Binder design against CtsR

The target is CtsR, a putative transcriptional regulator from Eubacteriales. The site is a largely helical surface near the C-terminal end of the sequence, where nonpolar side chains lie among polar and charged ones.

Target sequence: MSVLSDHIEDFIKELMTEADGMAELQRNELAQKFNCAPSQINYVLTTRFSPNRGYITQSRRGGGGYIRVIRLNIDKCDYVSQVIEQNLRHGINMRQATELIEGLVQTGLIGNGMKNVLLAAISDRALIAAPEQRNELRSSILREILASVLLREDE

Starting binder: MSEEIEEALKLFKEVANEEFSEEELKALSDDAGFVLAVVALNFLKSGLSEEPIKAFVKIFKEHLKEQ

The binder has 67 residues and meets the site mainly through its third and fourth helices. Every change is made in the binder, and every residue numbered above 100 belongs to the target. Each design is built on and compared with the incumbent, the best design so far. All structures and binding effects here come from computation, not measurement.

1. Is Phe43 to Thr bad news for binding? Result: Yes, predicted binding is far worse. Phe43, in helix 3, rests against Leu127 and Leu137, and with Thr the binder has no reliable placement on the target. A short, partly polar side chain probably cannot cover these leucines as the ring does.

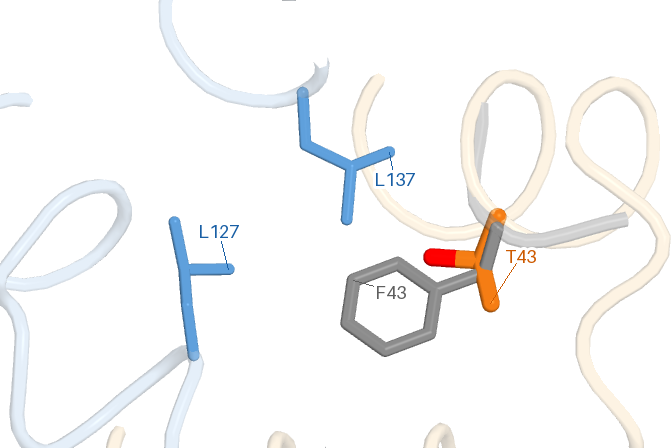
Phe43 to Thr beside Leu127 and Leu137, with the old side chain gray, the new one orange and target residues blue. In every panel, a dashed line is a polar contact in that particular model; only those that persist from model to model count as bonds in the text.

2. In what direction, if any, would Val35 to Tyr move binding? Result: Sharply downward, in the prediction. Val35, in helix 3, nestles against Met114, Val117 and Leu118. The Tyr variant yields no convincing complex, which suggests that this nonpolar spot cannot accommodate a large ring tipped with a hydroxyl.

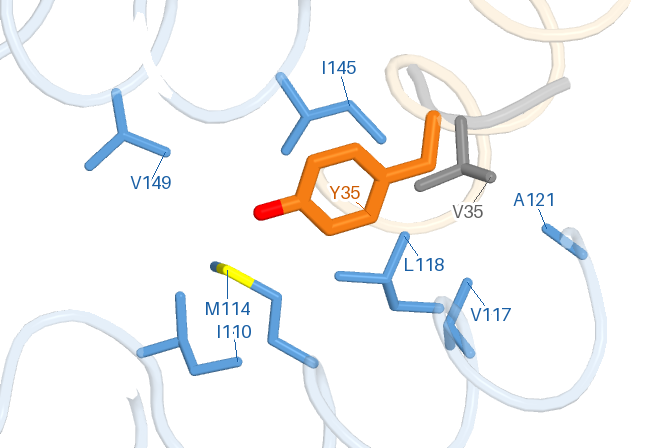
Val35 to Tyr among target residues including Met114, Val117 and Leu118.

3. Does a design with Ile5 to Thr, Val39 to Thr and Pro52 to Asp retain, exceed or fall short of the incumbent's binding? Result: It is predicted to exceed it, and becomes the incumbent. Position 5, in helix 1, makes no lasting target contact either way. Thr39 in helix 3, similar in shape to Val, still meets Ile141, and Asp52 in helix 4 still meets Ala129. Elsewhere, His63 gains a hydrogen bond to Ser123 and Leu64 settles against Val117. The fourth helix may sit better, but no single change can take the credit.

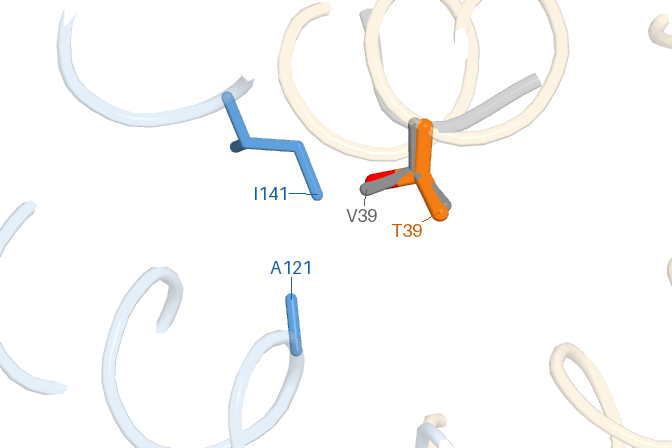
Val39 to Thr, with Ala121 and Ile141.

4. Do Leu41 to Val, Leu48 to Val and Phe56 to Arg together help or harm binding? Result: They harm predicted binding greatly. In the incumbent, Leu41 in helix 3 only grazes Glu144, Leu48 in the following loop touches Ala130, and Phe56 in helix 4 covers Ala121, Ala126 and Leu127. The variant has no dependable binding position. A charge on that nonpolar patch is the likeliest cause, though it is not tested alone.

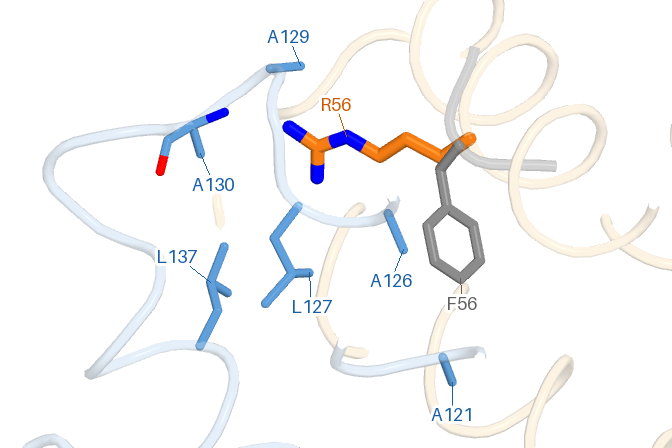
Phe56 to Arg near target residues including Ala121, Ala126 and Leu127.

5. With Phe34 to Ser, Val38 to Met and Gln67 to Arg, would the binder lose grip? Result: Yes, its modelled grip loosens greatly. In helix 3, Phe34 lies against Ile145 and Ser148, whereas Ser makes no lasting contact. Met38 keeps Glu144 but trades Ile141 for Ile145. At the binder's tail, Gln67 hydrogen-bonds to the backbone of Asn116, which Arg only brushes. Both lost nonpolar cover and the lost bond may contribute.

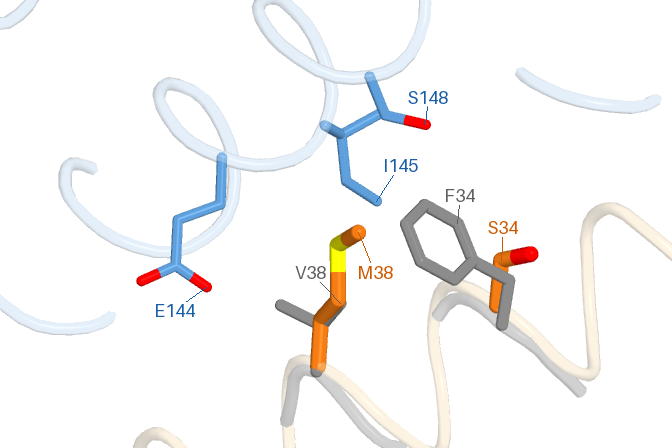
Val38 to Met and Phe34 to Ser near Glu144, Ile145 and Ser148, with the old binder laid onto the new pose.

6. Good or bad for binding: Phe34 to Asn, Thr39 to Val and Phe56 to Lys? Result: Very bad, by prediction. No trustworthy complex emerges. Val39 merely restores the starting residue beside Ile141, so suspicion falls on the others, which replace the rings over Ile145 and the Ala121 patch with side chains that prefer water.

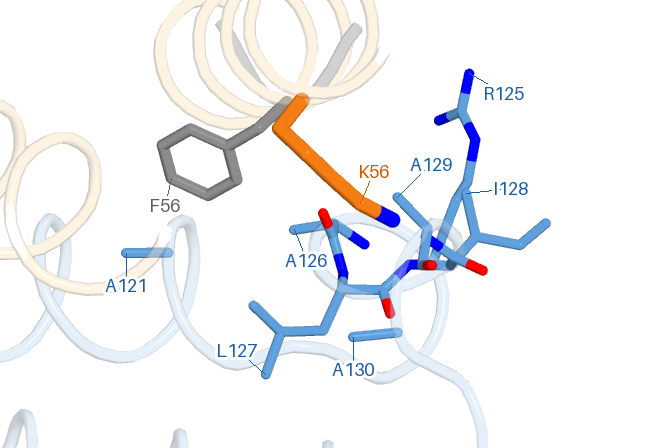
Phe56 to Lys near Ala121, Ala126 and Leu127, with the variant laid onto the earlier design's pose.

7. Are Asp31 to Asn, Leu41 to Ile and Phe56 to Ile bad news for binding? Result: Yes, computed binding is far worse. The binder's position becomes uncertain. Asp31, in helix 3, touches Met114 and forms a salt bridge with Arg152, which neutral Asn cannot make. Leu41 has little contact to lose. Ile56 remains nonpolar but lacks the ring's reach, so lost charge, poorer fit or both could be responsible.

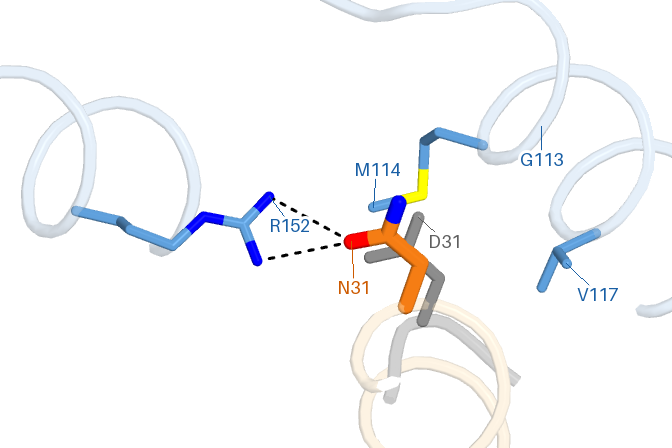
Asp31 to Asn, with Gly113, Met114, Val117 and Arg152.

8. Which way, if any, would Ala16 to Leu move binding? Result: Upward, in the prediction, and this design becomes the incumbent. Position 16 lies in helix 1, and neither side chain has a steady contact with the target, so contacts do not explain the gain. Leu might improve the binder's internal packing.

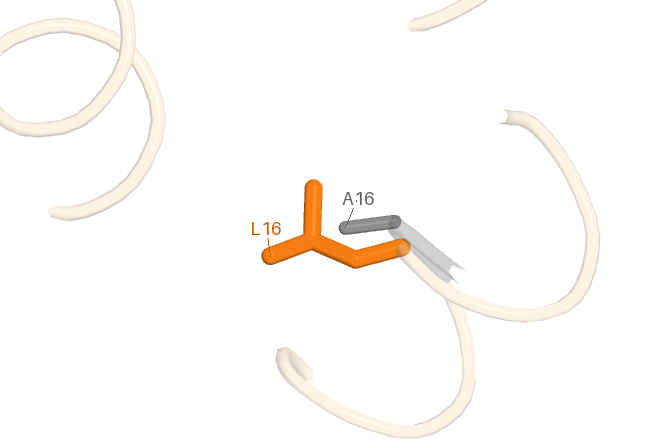
Ala16 to Leu, with no target residue close enough to be drawn.

9. Does a design with Val38 to Met, Asp52 to Met and Phe56 to Leu retain, exceed or fall short of the incumbent's binding? Result: It is predicted to fall far short. In the incumbent, Val38 fits against Ile141, Glu144 and Ile145, Asp52 meets Ala129, and Phe56 covers its nonpolar patch. The variant finds no secure placement although all the new side chains are nonpolar, suggesting that shape matters as well as greasiness.

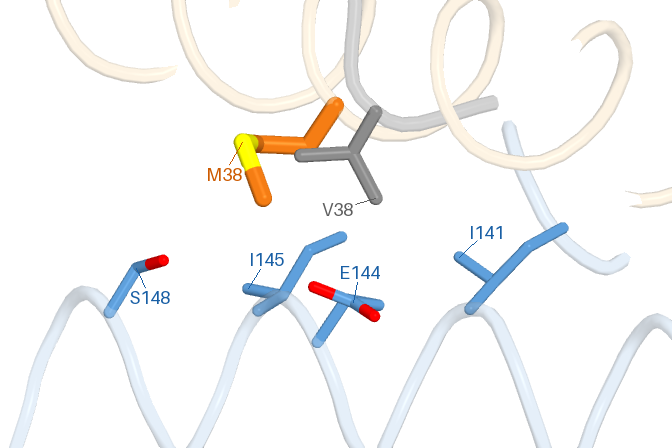
Val38 to Met, with Ile141, Glu144, Ile145 and Ser148.

10. Does Phe43 to Tyr help or harm binding? Result: It harms predicted binding severely. Tyr adds only a hydroxyl to the ring lying on Leu127 and Leu137, yet the complex can no longer be modelled with confidence. The hydroxyl may crowd the site or be buried without a partner. Taken with Thr, this points to a need for a large, wholly nonpolar side chain.

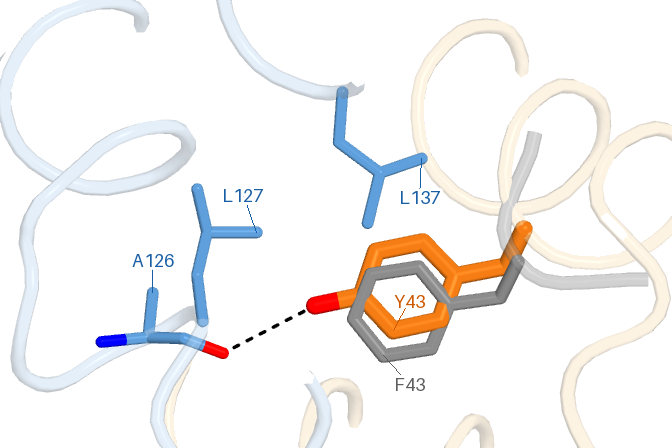
Phe43 to Tyr, with Ala126, Leu127 and Leu137.

11. With Asn42 to Arg, Ile59 to Leu and Gln67 to Trp, would the binder lose grip? Result: Yes, its predicted grip is much looser. Asn42, in helix 3, hydrogen-bonds to Ser140 and Glu144 and touches Ile141. Arg keeps the Ser140 bond and forms a salt bridge with Glu144, but leaves Ile141. Leu59, in helix 4, still meets Arg125 and Ala126, while Trp67 touches Asn116 without bonding to its backbone. Glu66 also pairs with Arg125. The new salt bridges apparently fail to offset the losses.

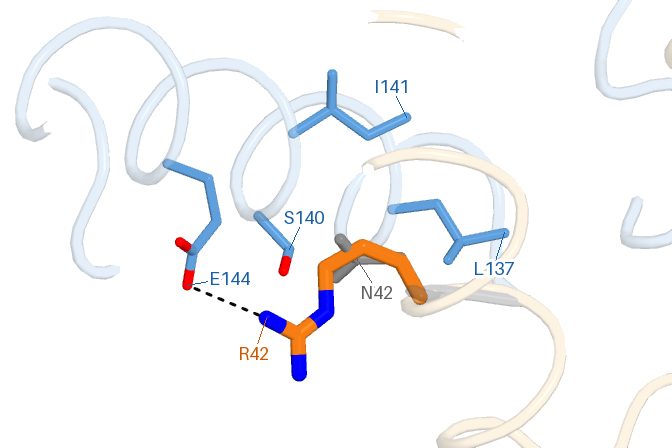
Asn42 to Arg, with Leu137, Ser140, Ile141 and Glu144.

12. Good or bad for binding: Ala55 to Gln? Result: Neither; predicted binding is about the same, and the incumbent stays. Ala55, in helix 4, has no regular target contact, and the longer Gln only skims Ile128 and Ala129. The position seems to lie at the rim, with room to spare.

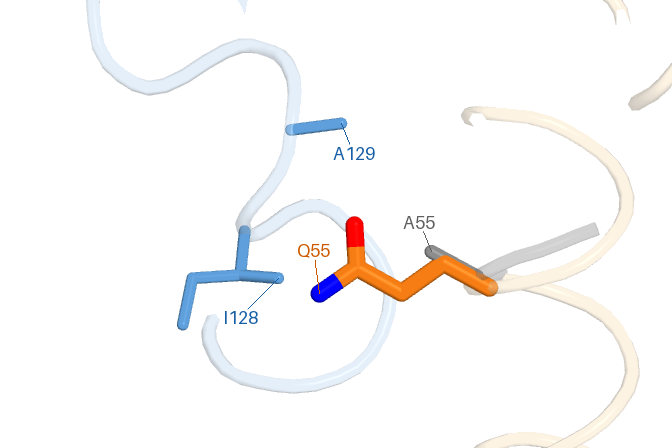
Ala55 to Gln beside Ile128 and Ala129.

13. Are Asn42 to Ser, Phe56 to Met and Ile59 to Val bad news for binding? Result: Yes, modelled binding is far worse. The shorter Ser42 keeps the bond to Ser140 but loses Glu144 and Ile141. Met56 holds Ala126 but gives up Ala121 and Leu127, and His63 loses its bond to Ser123. Val59 preserves the contacts of Ile, so the other changes are the likelier causes.

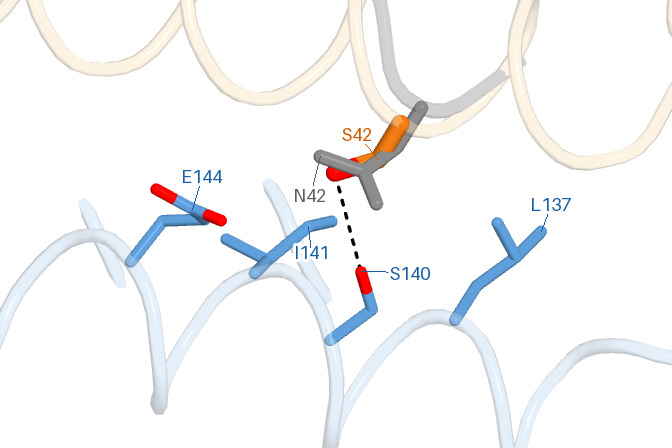
Asn42 to Ser, with Leu137, Ser140, Ile141 and Glu144.

14. In what direction, if any, would Phe34 to Gln, Phe43 to Asp and Glu62 to His move binding? Result: Steeply downward, as computed. Gln34 stays on Ile145 and adds hydrogen bonds to Ser148 and Arg152. However, Asp43 leaves Leu127 and scarcely reaches Leu137, and His62, in helix 4, loses the salt bridge that Glu makes with Arg125. The Asn42 bond to Glu144 and the His63 bond to Ser123 also vanish. Losing Phe43 could suffice, given the single changes there.

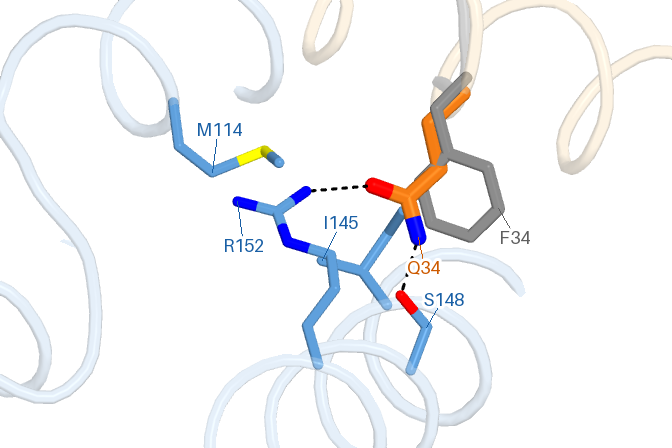
Phe34 to Gln, with Met114, Ile145, Ser148 and Arg152.

15. Does a design with Gly33 to Leu, Phe34 to Leu and Ser46 to Ile retain, exceed or fall short of the incumbent's binding? Result: It is predicted to exceed it, and becomes the incumbent. All three positions are in helix 3. Leu33, like Gly, makes no steady target contact, but may stabilize the helix. Leu34 keeps the ring's contacts with Ile145 and Ser148. Ile46 rests against Gln133 and Leu137, which Ser hardly reaches. Leu48 shifts from Ala130 to Ala129, and Leu64 gains Ala120. Added nonpolar contact plausibly helps, though the contributions cannot be separated.

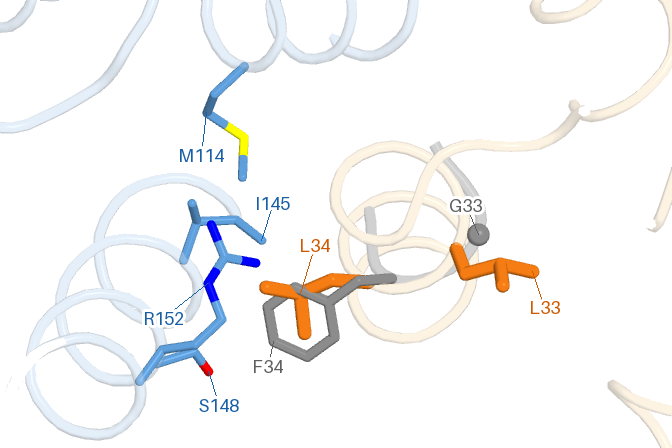
Phe34 to Leu and Gly33 to Leu, with Met114, Ile145, Ser148 and Arg152.

16. Do Ala55 to Gln, Ile59 to Val and His63 to Leu together help or harm binding? Result: Neither, really; the prediction is about level, and the incumbent stays. In helix 4, Gln55 makes no lasting contact and Val59 keeps Arg125 and Ala126. Leu63 cannot hydrogen-bond to Ser123, but retains Ala120 and reaches Arg125. Glu66 gains a salt bridge with Arg125, while Leu48 loses Ala129 and Leu64 loses Ala120. Gains and losses may cancel.

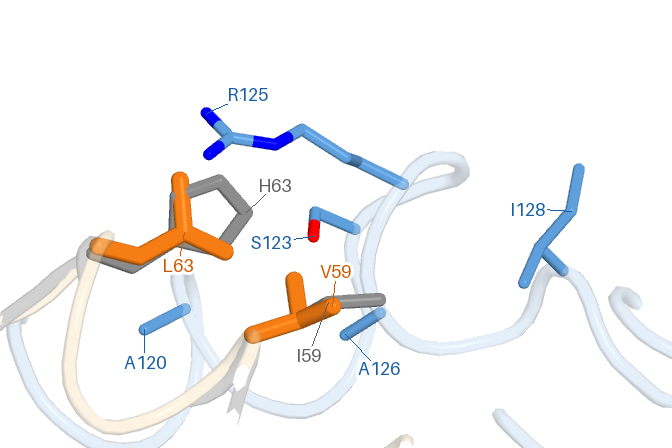
His63 to Leu and Ile59 to Val, with Ala120, Ser123, Arg125, Ala126 and Ile128.

17. With Ile59 to Val alone, would the binder lose grip? Result: No, its expected grip is about the same, and the change is not kept. Val still lies against Arg125 and Ala126, so the extra carbon of Ile appears dispensable. Phe43 loses touch with Leu137, at no evident cost.

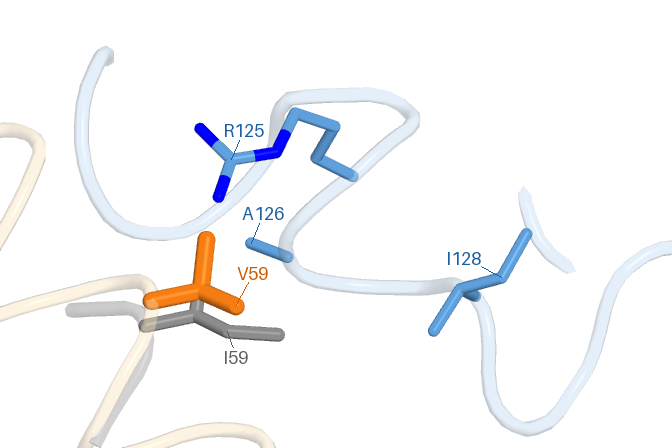
Ile59 to Val, with Arg125, Ala126 and Ile128.

18. Good or bad for binding: Asn42 to Ser, Ile46 to Phe and Phe56 to Leu? Result: Bad; predicted binding is worse. Phe46 keeps Gln133 and Leu137 and spreads onto Glu136 and Ser140. But Ser42 makes neither of the hydrogen bonds of Asn, and Leu56 keeps Ala126 while losing Ala121. Leu48 slips back to Ala130, His63 loses its Ser123 bond, and Leu64 leaves Val117. Broader contact at the edge seemingly cannot make up for thinner contact at the center.

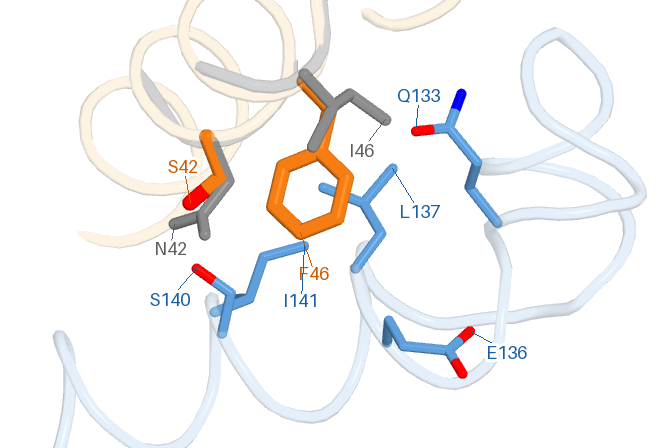
Ile46 to Phe and Asn42 to Ser near Gln133, Glu136, Leu137, Ser140 and Ile141, with the old binder laid onto the new pose.

19. Is His63 to Leu alone bad news for binding? Result: No, it is predicted to be neither good nor bad, and the incumbent stays. Leu again keeps Ala120 and exchanges the Ser123 hydrogen bond for contact with Arg125. Glu66 pairs with Arg125, and Leu48 loses Ala129. The bond to Ser123 therefore looks replaceable.

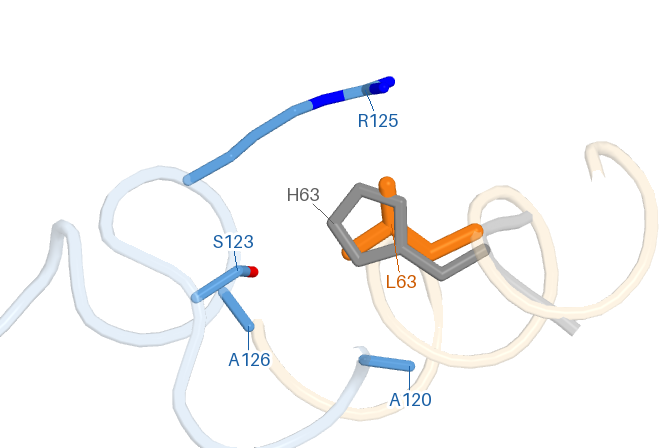
His63 to Leu, with Ala120, Ser123, Arg125 and Ala126.

The best design overall is design 15. It carries Ile5 to Thr, Ala16 to Leu, Gly33 to Leu, Phe34 to Leu, Val39 to Thr, Ser46 to Ile and Pro52 to Asp. Its interface is modelled with confidence, and its predicted binding is far better than that of the starting binder.

Final binder: MSEETEEALKLFKEVLNEEFSEEELKALSDDALLVLAVTALNFLKIGLSEEDIKAFVKIFKEHLKEQ

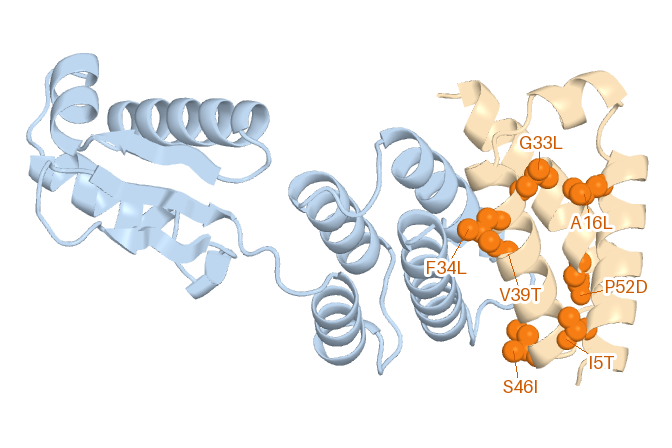
The whole final complex, with the target pale blue, the binder pale orange and side chains that differ from the start as orange spheres.

The predictions favor a closely fitted nonpolar core on helices 3 and 4. The clearest preferences are for compact Val35 against Met114, Val117 and Leu118, and for Phe43 against Leu127 and Leu137. Phe56 over Ala121 and Ala126 and Val38 against Ile141 and Ile145 also look worth keeping, although their replacements all come with other changes. Leu or Phe at 34 covers Ile145, and Ile46 extends the core toward Leu137. Phe60, never varied, lies on Val117, Ala120 and Ala121.

Around this core, the favored designs keep Asn42 bonded to Ser140 and Glu144, Gln67 bonded to the Asn116 backbone, and salt bridges from Asp31 to Arg152, Lys45 to Glu144 and Glu62 to Arg125, though none is tested alone. Positions 55, 59 and 63 tolerate the changes tried, and Leu16 is favored despite making no steady target contact. The predictions argue against a bulky ring at 35, a polar group at 43, giving up the ring at 56, and trading close nonpolar fit for extra hydrogen bonds or salt bridges.